Designing a minibinder for a Microcystis acetyltransferase

The target is 2,3,4,5-tetrahydropyridine-2,6-dicarboxylate N-acetyltransferase from Microcystis, possibly a single domain of it: MFNLKHQLYLLISKFLEEQERIEKRQQLSENATFHSSVKFIGKCENYRGDKSLITIGENTIILGELFLFTHGGKIEIGKNCYIGEKTGIRSANSIKIGNEVIIADDVNIYDTDAHSLNYVLRQK

The starting binder has 85 residues: MDDFTILDVEATRDFFSIRFRNDADRPRRVRISVRNLDGGTVKIIVVEVDAGATITIEVRRPPPLEVEHLFGDDPPERLSFEPEA

This is the structural model for those sequences.
């Protein structure tokens, strides 16, 4: 009896995790252009409104955040990359990540003077 | 370090930061490695930087509020900037 209830909770938990993955991928598809093999459990905020401005290549895994500012920005991520958790890529001009790149967890990459605004540091 | 200008380097308990510009007339790749004091690599960042572009890369450290860091030393790690050929 107790074992059956536990198994039902595990099944429900797996279902909810899968729904979250689908939702994350849908959010990504509204904000970026990416190869079907891409795995995404991070966050993508494209305030430019043009999903061609964020491109993600084959077999890339993104656990972090991609961010375009309202007035500018472009992010290109190539094939076979890994973008770690709590890592942010924030562009007002252009940031390109080549192929077969590993970016560790807890990294901020930006092409603005956002450091002087402390904005990037506060978004963890 | 041909064709790159390091504009700023900052290191605190909470982060390492490097701001640099690609002075070449073509895109160049840069590897930034955070290594512990014995030379082992802890974090790797590779970026392609467009001609004339300025990029800031900030590597956050674990908060010193965790027990293992509460009475810890200065960072056991170092930041290195390695332009790729």

The site spans the target's loop residues from Ser94 to Asp106, a strand from Val107 to Tyr110, and the loop through Asp113. The binder meets it with its fourth strand, around positions 43 to 48, and its fifth, around 55 to 60. All structures and binding verdicts here come from computation, not measurement. Each candidate is compared with the parent, the best design so far, and every change is in the binder.

What do K43R and I55Y do together? Prediction: computed binding holds steady, and the parent stays. Arg43 rests on the target's Ala104 as lysine did, but loses the hydrogen bond to Asp105's backbone. Position 55 leaves the target's Asp111 to pack on Ile95 and bond to Lys96's backbone, while binder Glu58 loses a hydrogen bond to Asn108. Gains and losses may cancel.

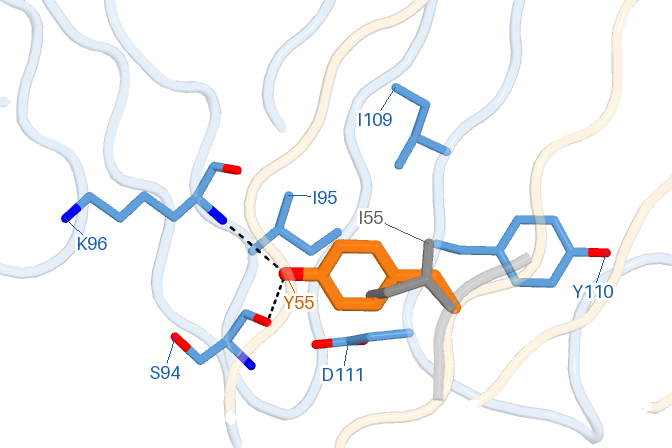
I55Y near the target's Ile95, Lys96 and Asp111, with the old side chain gray, the new one orange and target residues blue. Throughout, dashed lines are the polar contacts of just the one model drawn; the discussion ignores those that don't recur across predictions.

What about A53Q, on the fifth strand? Prediction: affinity is essentially unchanged, so alanine stays. Ala53 has no stable contact, whereas glutamine touches and hydrogen-bonds to the target's Asn93. Such a bond may gain little over bonding to water.

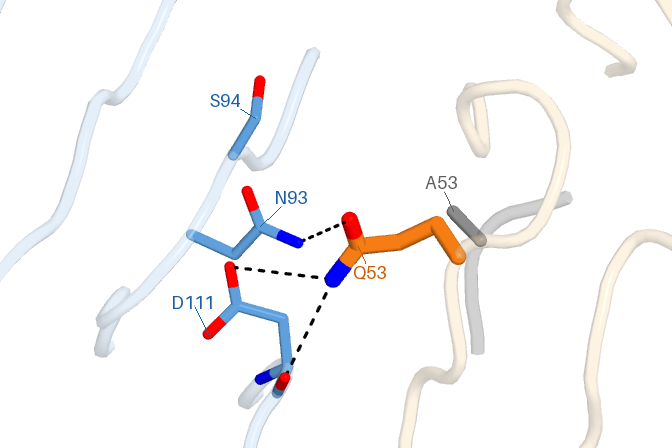
A53Q beside the target's Asn93, Ser94 and Asp111.

How do E48R, I55V and E58I fare? Prediction: they are expected to hurt, and are dropped. In the parent, Glu48 forms a salt bridge with the target's Lys96, Ile55 packs on Asp111, and Glu58 bonds to Asn108. The candidate has no reliable binding geometry. Arginine facing lysine could repel, but no change is isolated.

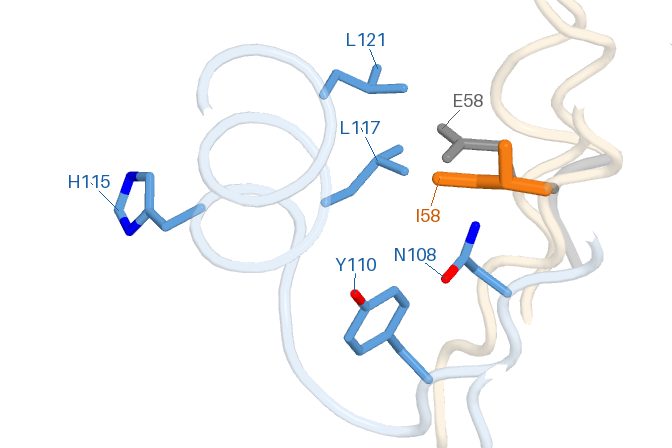
E58I with the target's Asn108, Tyr110 and Leu121.

What follows from F15Y, E48R and E58R? Prediction: computed binding goes down, and the parent stands. Phe15, on the second strand, has no lasting contact to lose. The arginines reverse the charges facing the target's Lys96 and Asn108, a plausible cost, though the binder's placement is too uncertain to tell.

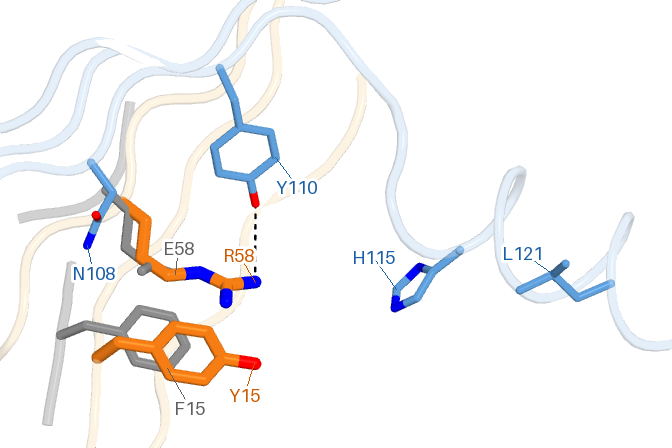
E58R and F15Y, shown with the target's Asn108, Tyr110 and His115.

What happens with V46A and E77Q? Prediction: affinity rises, and this candidate becomes the parent. The smaller Ala46 still packs on the target's Val101, and position 77, on the seventh strand, has no steady contact either way. Binder Asp50 gains a hydrogen bond to Ser94, and Glu58 trades a bond to Asn108 for packing on Tyr110. The binder may settle slightly differently, but neither change earns sole credit.

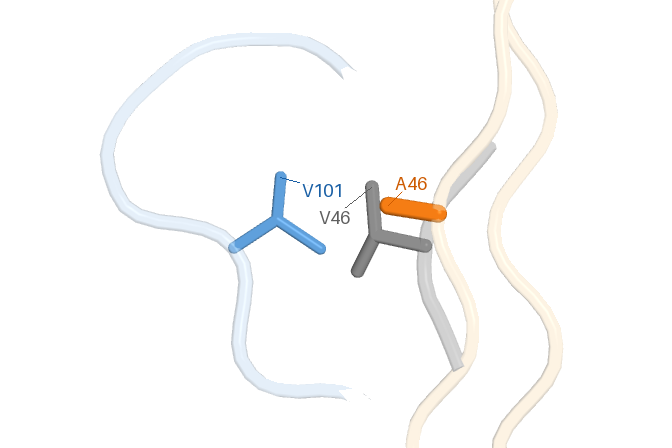
V46A next to the target's Val101.

Does R19N, on the second strand, matter? Prediction: it makes little difference and is not kept. Arg19 forms a salt bridge with the target's Asp113, while asparagine only grazes Tyr119. That bridge appears dispensable.

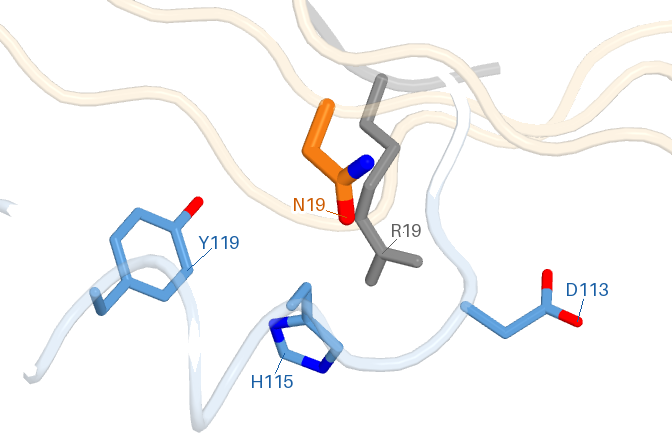
R19N near the target's Asp113, His115 and Tyr119.

What does E48L do alone? Prediction: it is expected to reduce affinity, so glutamate stays. Glu48 meets the target's Lys96 through a backbone hydrogen bond, packing and a salt bridge. With leucine, the binder cannot be placed reliably. Lost charge may contribute, but so may shape, since leucine branches further from the backbone than the side chains that best suit strands.

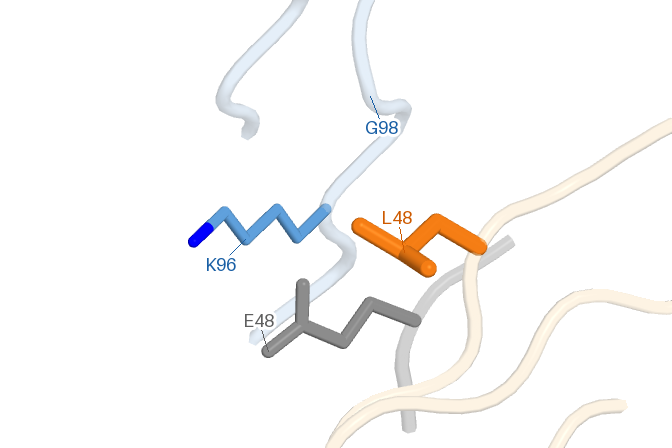
E48L beside the target's Lys96 and Gly98.

And D50E, I55F and R60A? Prediction: the candidate is inferior by the score and is set aside. In the parent, loop residue Asp50 bonds to the target's Ser94, Ile55 lies against Asp111, and Arg60 pairs backbones with Asp106. No dependable complex emerges, leaving the cause unresolved.

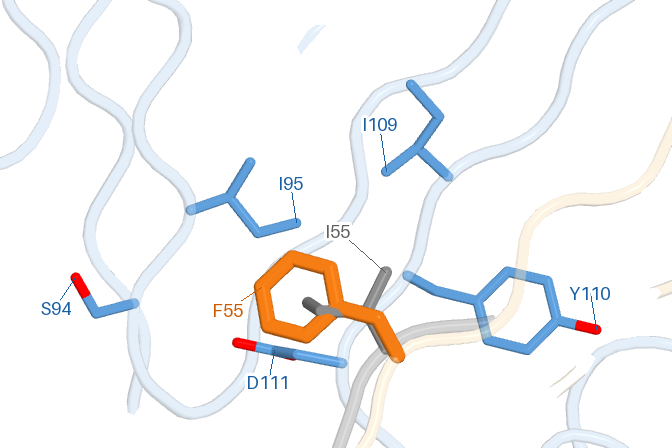
I55F among the target's Ile95, Ile109 and Asp111.

What comes of I44P, I45A and A53G? Prediction: affinity rises sharply, and all of them enter the new parent. Ile44 only brushes the target, whereas Pro44 packs on Ile102 and makes a backbone hydrogen bond with Ala104, as proline still can through its carbonyl. Ala45 gives up most of isoleucine's packing on Ile103, Val107 and Ile109, and Gly53 loses a faint touch on Asn93. The binder shifts: its Ile55 reaches Ile109, Glu58 regains the bond to Asn108, and Asp50 releases Ser94. Less bulk may allow better seating, though the changes are not separated.

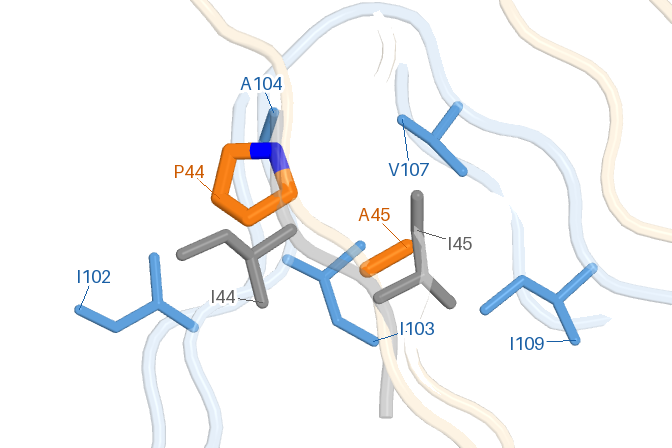
I45A and I44P against the target's Ile102, Ile103, Ala104, Val107 and Ile109.

How about P44F, I55V and T56F? Prediction: computed binding goes down steeply, so the parent remains. Phe44 keeps the backbone bond to the target's Ala104 but loses Ile102. Val55 merely skims Ile109 and Tyr110, where isoleucine packs on both and on Ile95 and Asp111. Phe56 retains threonine's contacts with Tyr110 and adds Leu121, apparently too little to offset the lost packing.

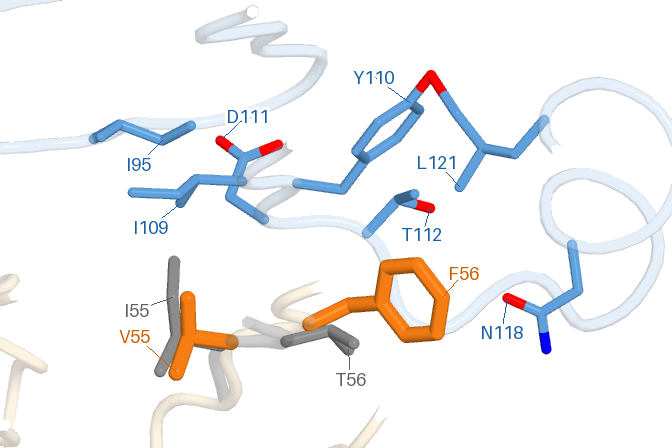
T56F and I55V with the target's Ile95, Ile109, Tyr110 and Leu121.

What is the effect of V47E and T56I? Prediction: they are expected to hurt badly, and neither is kept. Val47 packs on the target's Ile97 and Ile109, and Thr56 pairs with Tyr110. The candidate finds no convincing position. Burying a charge among isoleucines is probably costly, although T56I may contribute too.

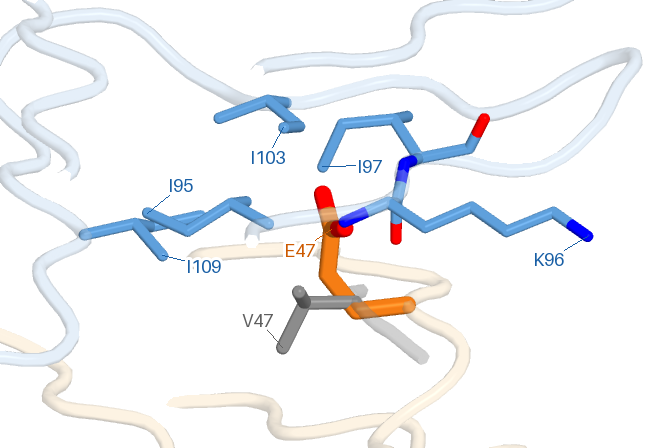
V47E, laid onto the parent's pose, near the target's Ile95, Ile97 and Ile109.

Where do P44T, A45V and R60K lead? Prediction: affinity falls, and the parent stays. Thr44 keeps the backbone bond to the target's Ala104 but loses Ile102. Val45 packs more fully than alanine on Val107 and Ile109, yet binder Ile55 and Ile57 lose Ile109, suggesting competition for space. Lys60 still touches Asp106, but both it and Lys43 lack the parent's salt bridges there. Added contacts from Ala46 to Val101 and Asp50 to Ser94 seem not to compensate.

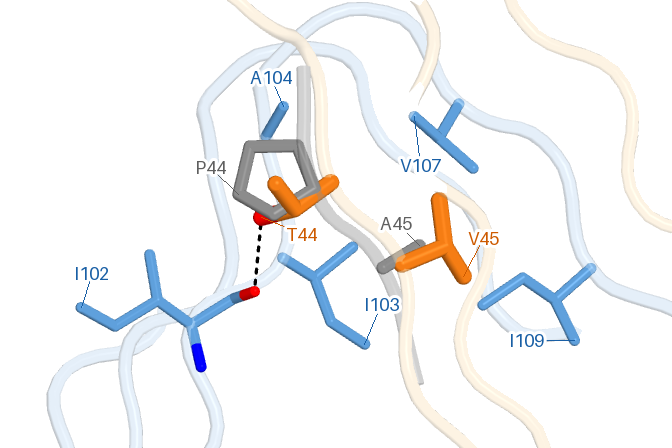
P44T and A45V facing the target's Ile102, Ala104, Val107 and Ile109.

What do R19K and E48I bring? Prediction: computed binding stays about level, and neither is adopted. Position 19 swaps a bond to the target's Thr112 backbone for a salt bridge with Asp113. Ile48 loses the Lys96 salt bridge, keeps the backbone bond and packing, and takes over Ile97 from binder Val47. Charge at 48 thus looks optional here. Isoleucine may suit the strand better than leucine, though the parent and accompanying change also differ.

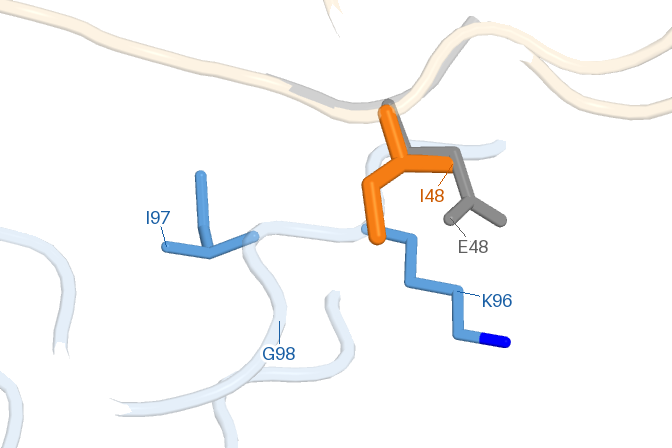
E48I beside the target's Lys96, Ile97 and Gly98.

What does L65I do, on the sixth strand? Prediction: it is expected to enhance affinity, and joins the parent. Neither side chain steadily touches the target. Binder Ala46 gains packing on Val101, while Val47 loses Ile97, Ile55 loses Ile109, and Glu58 loses a bond to Asn108. These contacts do not explain the gain.

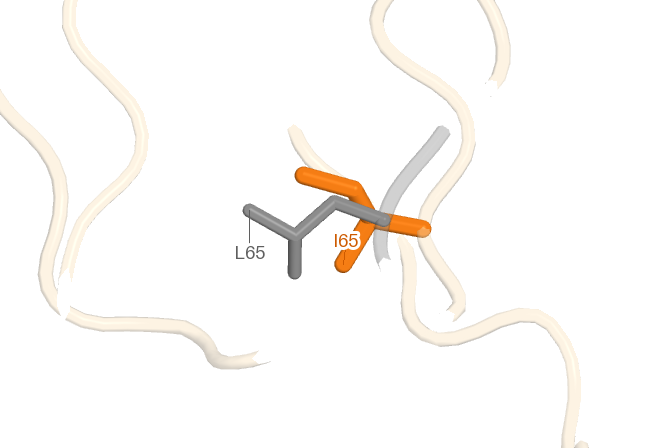
L65I, with no target residue close enough to draw.

How does P44V with G53Q compare? Prediction: it is far inferior by the score, and is discarded. Val44 retains the backbone bond to the target's Ala104 but loses proline's packing on Ile102 and Ala104. Gln53 bonds to Ser94's backbone, where glycine makes no contact. Since glutamine was neutral in an earlier parent, losing proline is the likelier cause.

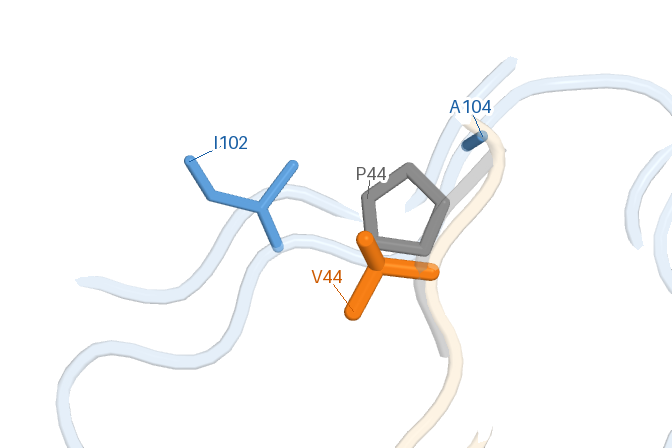
P44V near the target's Ile102 and Ala104.

What about E10Y, R19Y and I57N? Prediction: affinity falls a long way, leaving the parent in place. Glu10, on the first strand, has no stable contact, and Arg19 hardly reaches the target's Asp113, but Ile57 packs on Ile109. With the complex uncertain, polar asparagine at that hydrophobic contact is only a suspect.

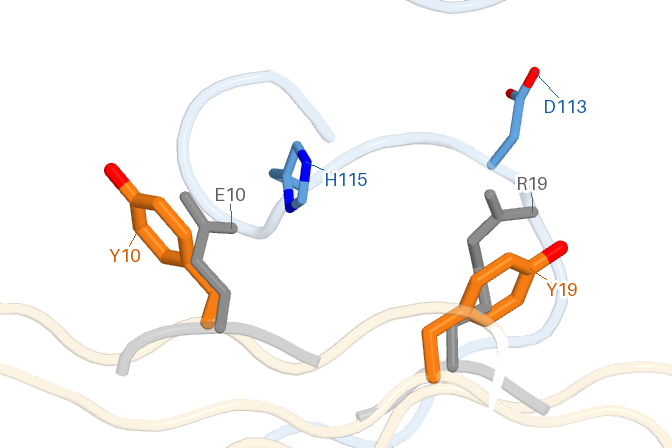
E10Y and R19Y, laid onto the parent's pose, with the target's Asp113 and His115.

What results from P27E, R29E and T54I? Prediction: computed binding barely moves, and the parent is retained. In a loop where proline makes no contact, Glu27 packs on the target's Lys96 and takes over its salt bridge from binder Glu48, probably an even exchange. Position 29 still grazes Val101, and position 54 brushes Asp111 but no longer Tyr110.

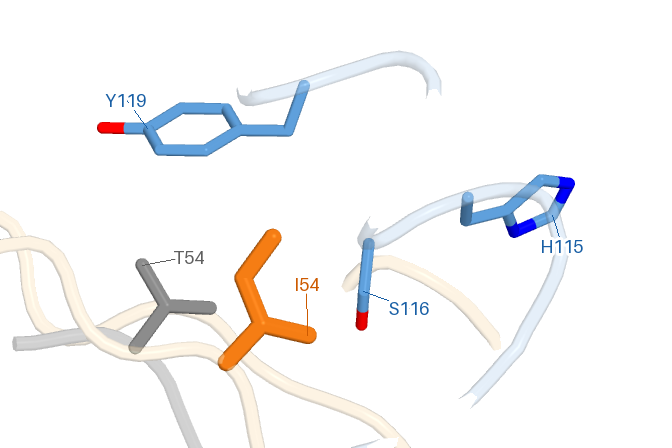
T54I near the target's His115, Ser116 and Tyr119.

What happens with K43M and E58Y? Prediction: they are expected to reduce affinity greatly, and are dropped. Lys43 packs on the target's Ala104 and forms a salt bridge with Asp106. Glu58 pairs backbones with Asn108, and both bonds to and packs on Tyr110. Methionine cannot make that bridge and tyrosine may crowd the site, but no trustworthy arrangement emerges to check this.

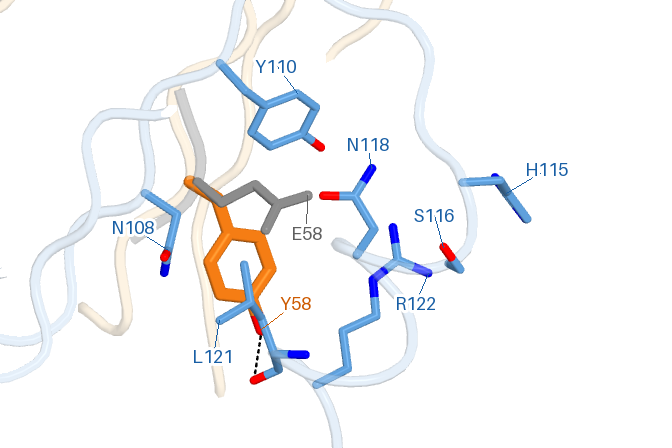
E58Y among the target's Asn108, Tyr110 and Leu121.

How do A46M, T56I and I57L fare? Prediction: computed binding goes down heavily, and the parent stays. Ala46 packs on the target's Val101, Thr56 pairs with Tyr110, and Ile57 rests on Ile109. The candidate lacks a reliable fit. Its hydrophobic replacements may have unsuitable shapes, but none can be singled out.

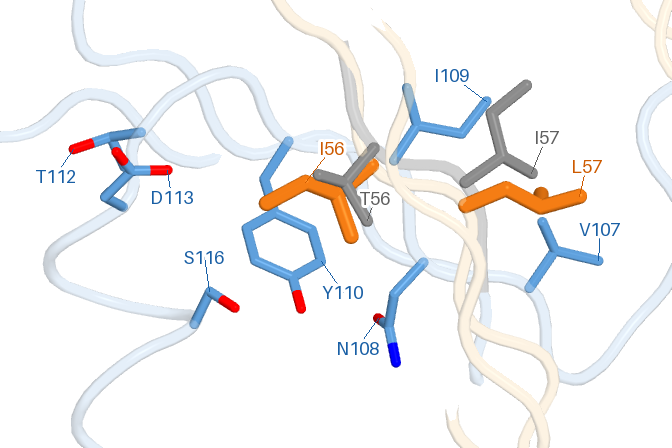
T56I and I57L along the target's Val107, Asn108, Ile109 and Tyr110.

The best design carries I44P, I45A, V46A, A53G, L65I and E77Q. It has a confidently modelled interface and is far superior to the start in predicted binding: MDDFTILDVEATRDFFSIRFRNDADRPRRVRISVRNLDGGTVKPAAVEVDAGGTITIEVRRPPPIEVEHLFGDDPPQRLSFEPEA

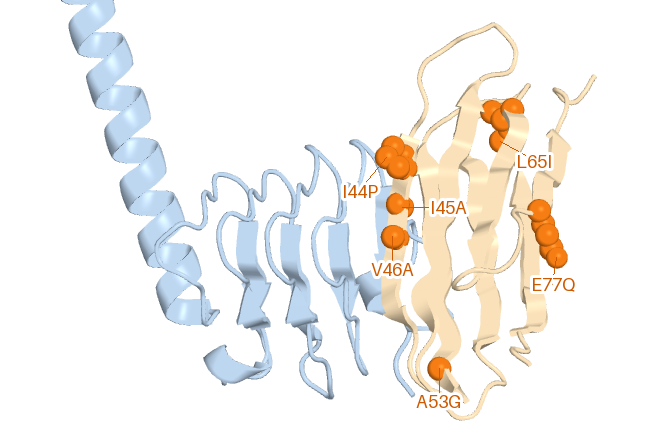
The final complex, with the target pale blue, the binder pale orange and side chains that differ from the start as orange spheres.

The predictions favor backbone pairing along both binder strands: positions 44 and 48 with the target's Ala104 and Lys96, and positions 56, 58 and 60 with Tyr110, Asn108 and Asp106. They favor proline at 44 against Ile102, small residues at 45 and 46, and hydrophobic Ile55, Ile57 and Val59 against the target's Ile95, Ile109 and Val107. Binder Thr56 and Glu58 suit Tyr110, while Lys43 and Arg60 complement Asp106. Glutamate at 48 suits Lys96, though its salt bridge appears replaceable, and position 19 seems tolerant.

The predictions argue against leucine at 48. More tentatively, since these changes came in combinations, avoid replacing Pro44, Thr56 or Glu58, enlarging 45 or 46, putting polar side chains at 47 or 57, or placing a positive charge opposite the target's Lys96.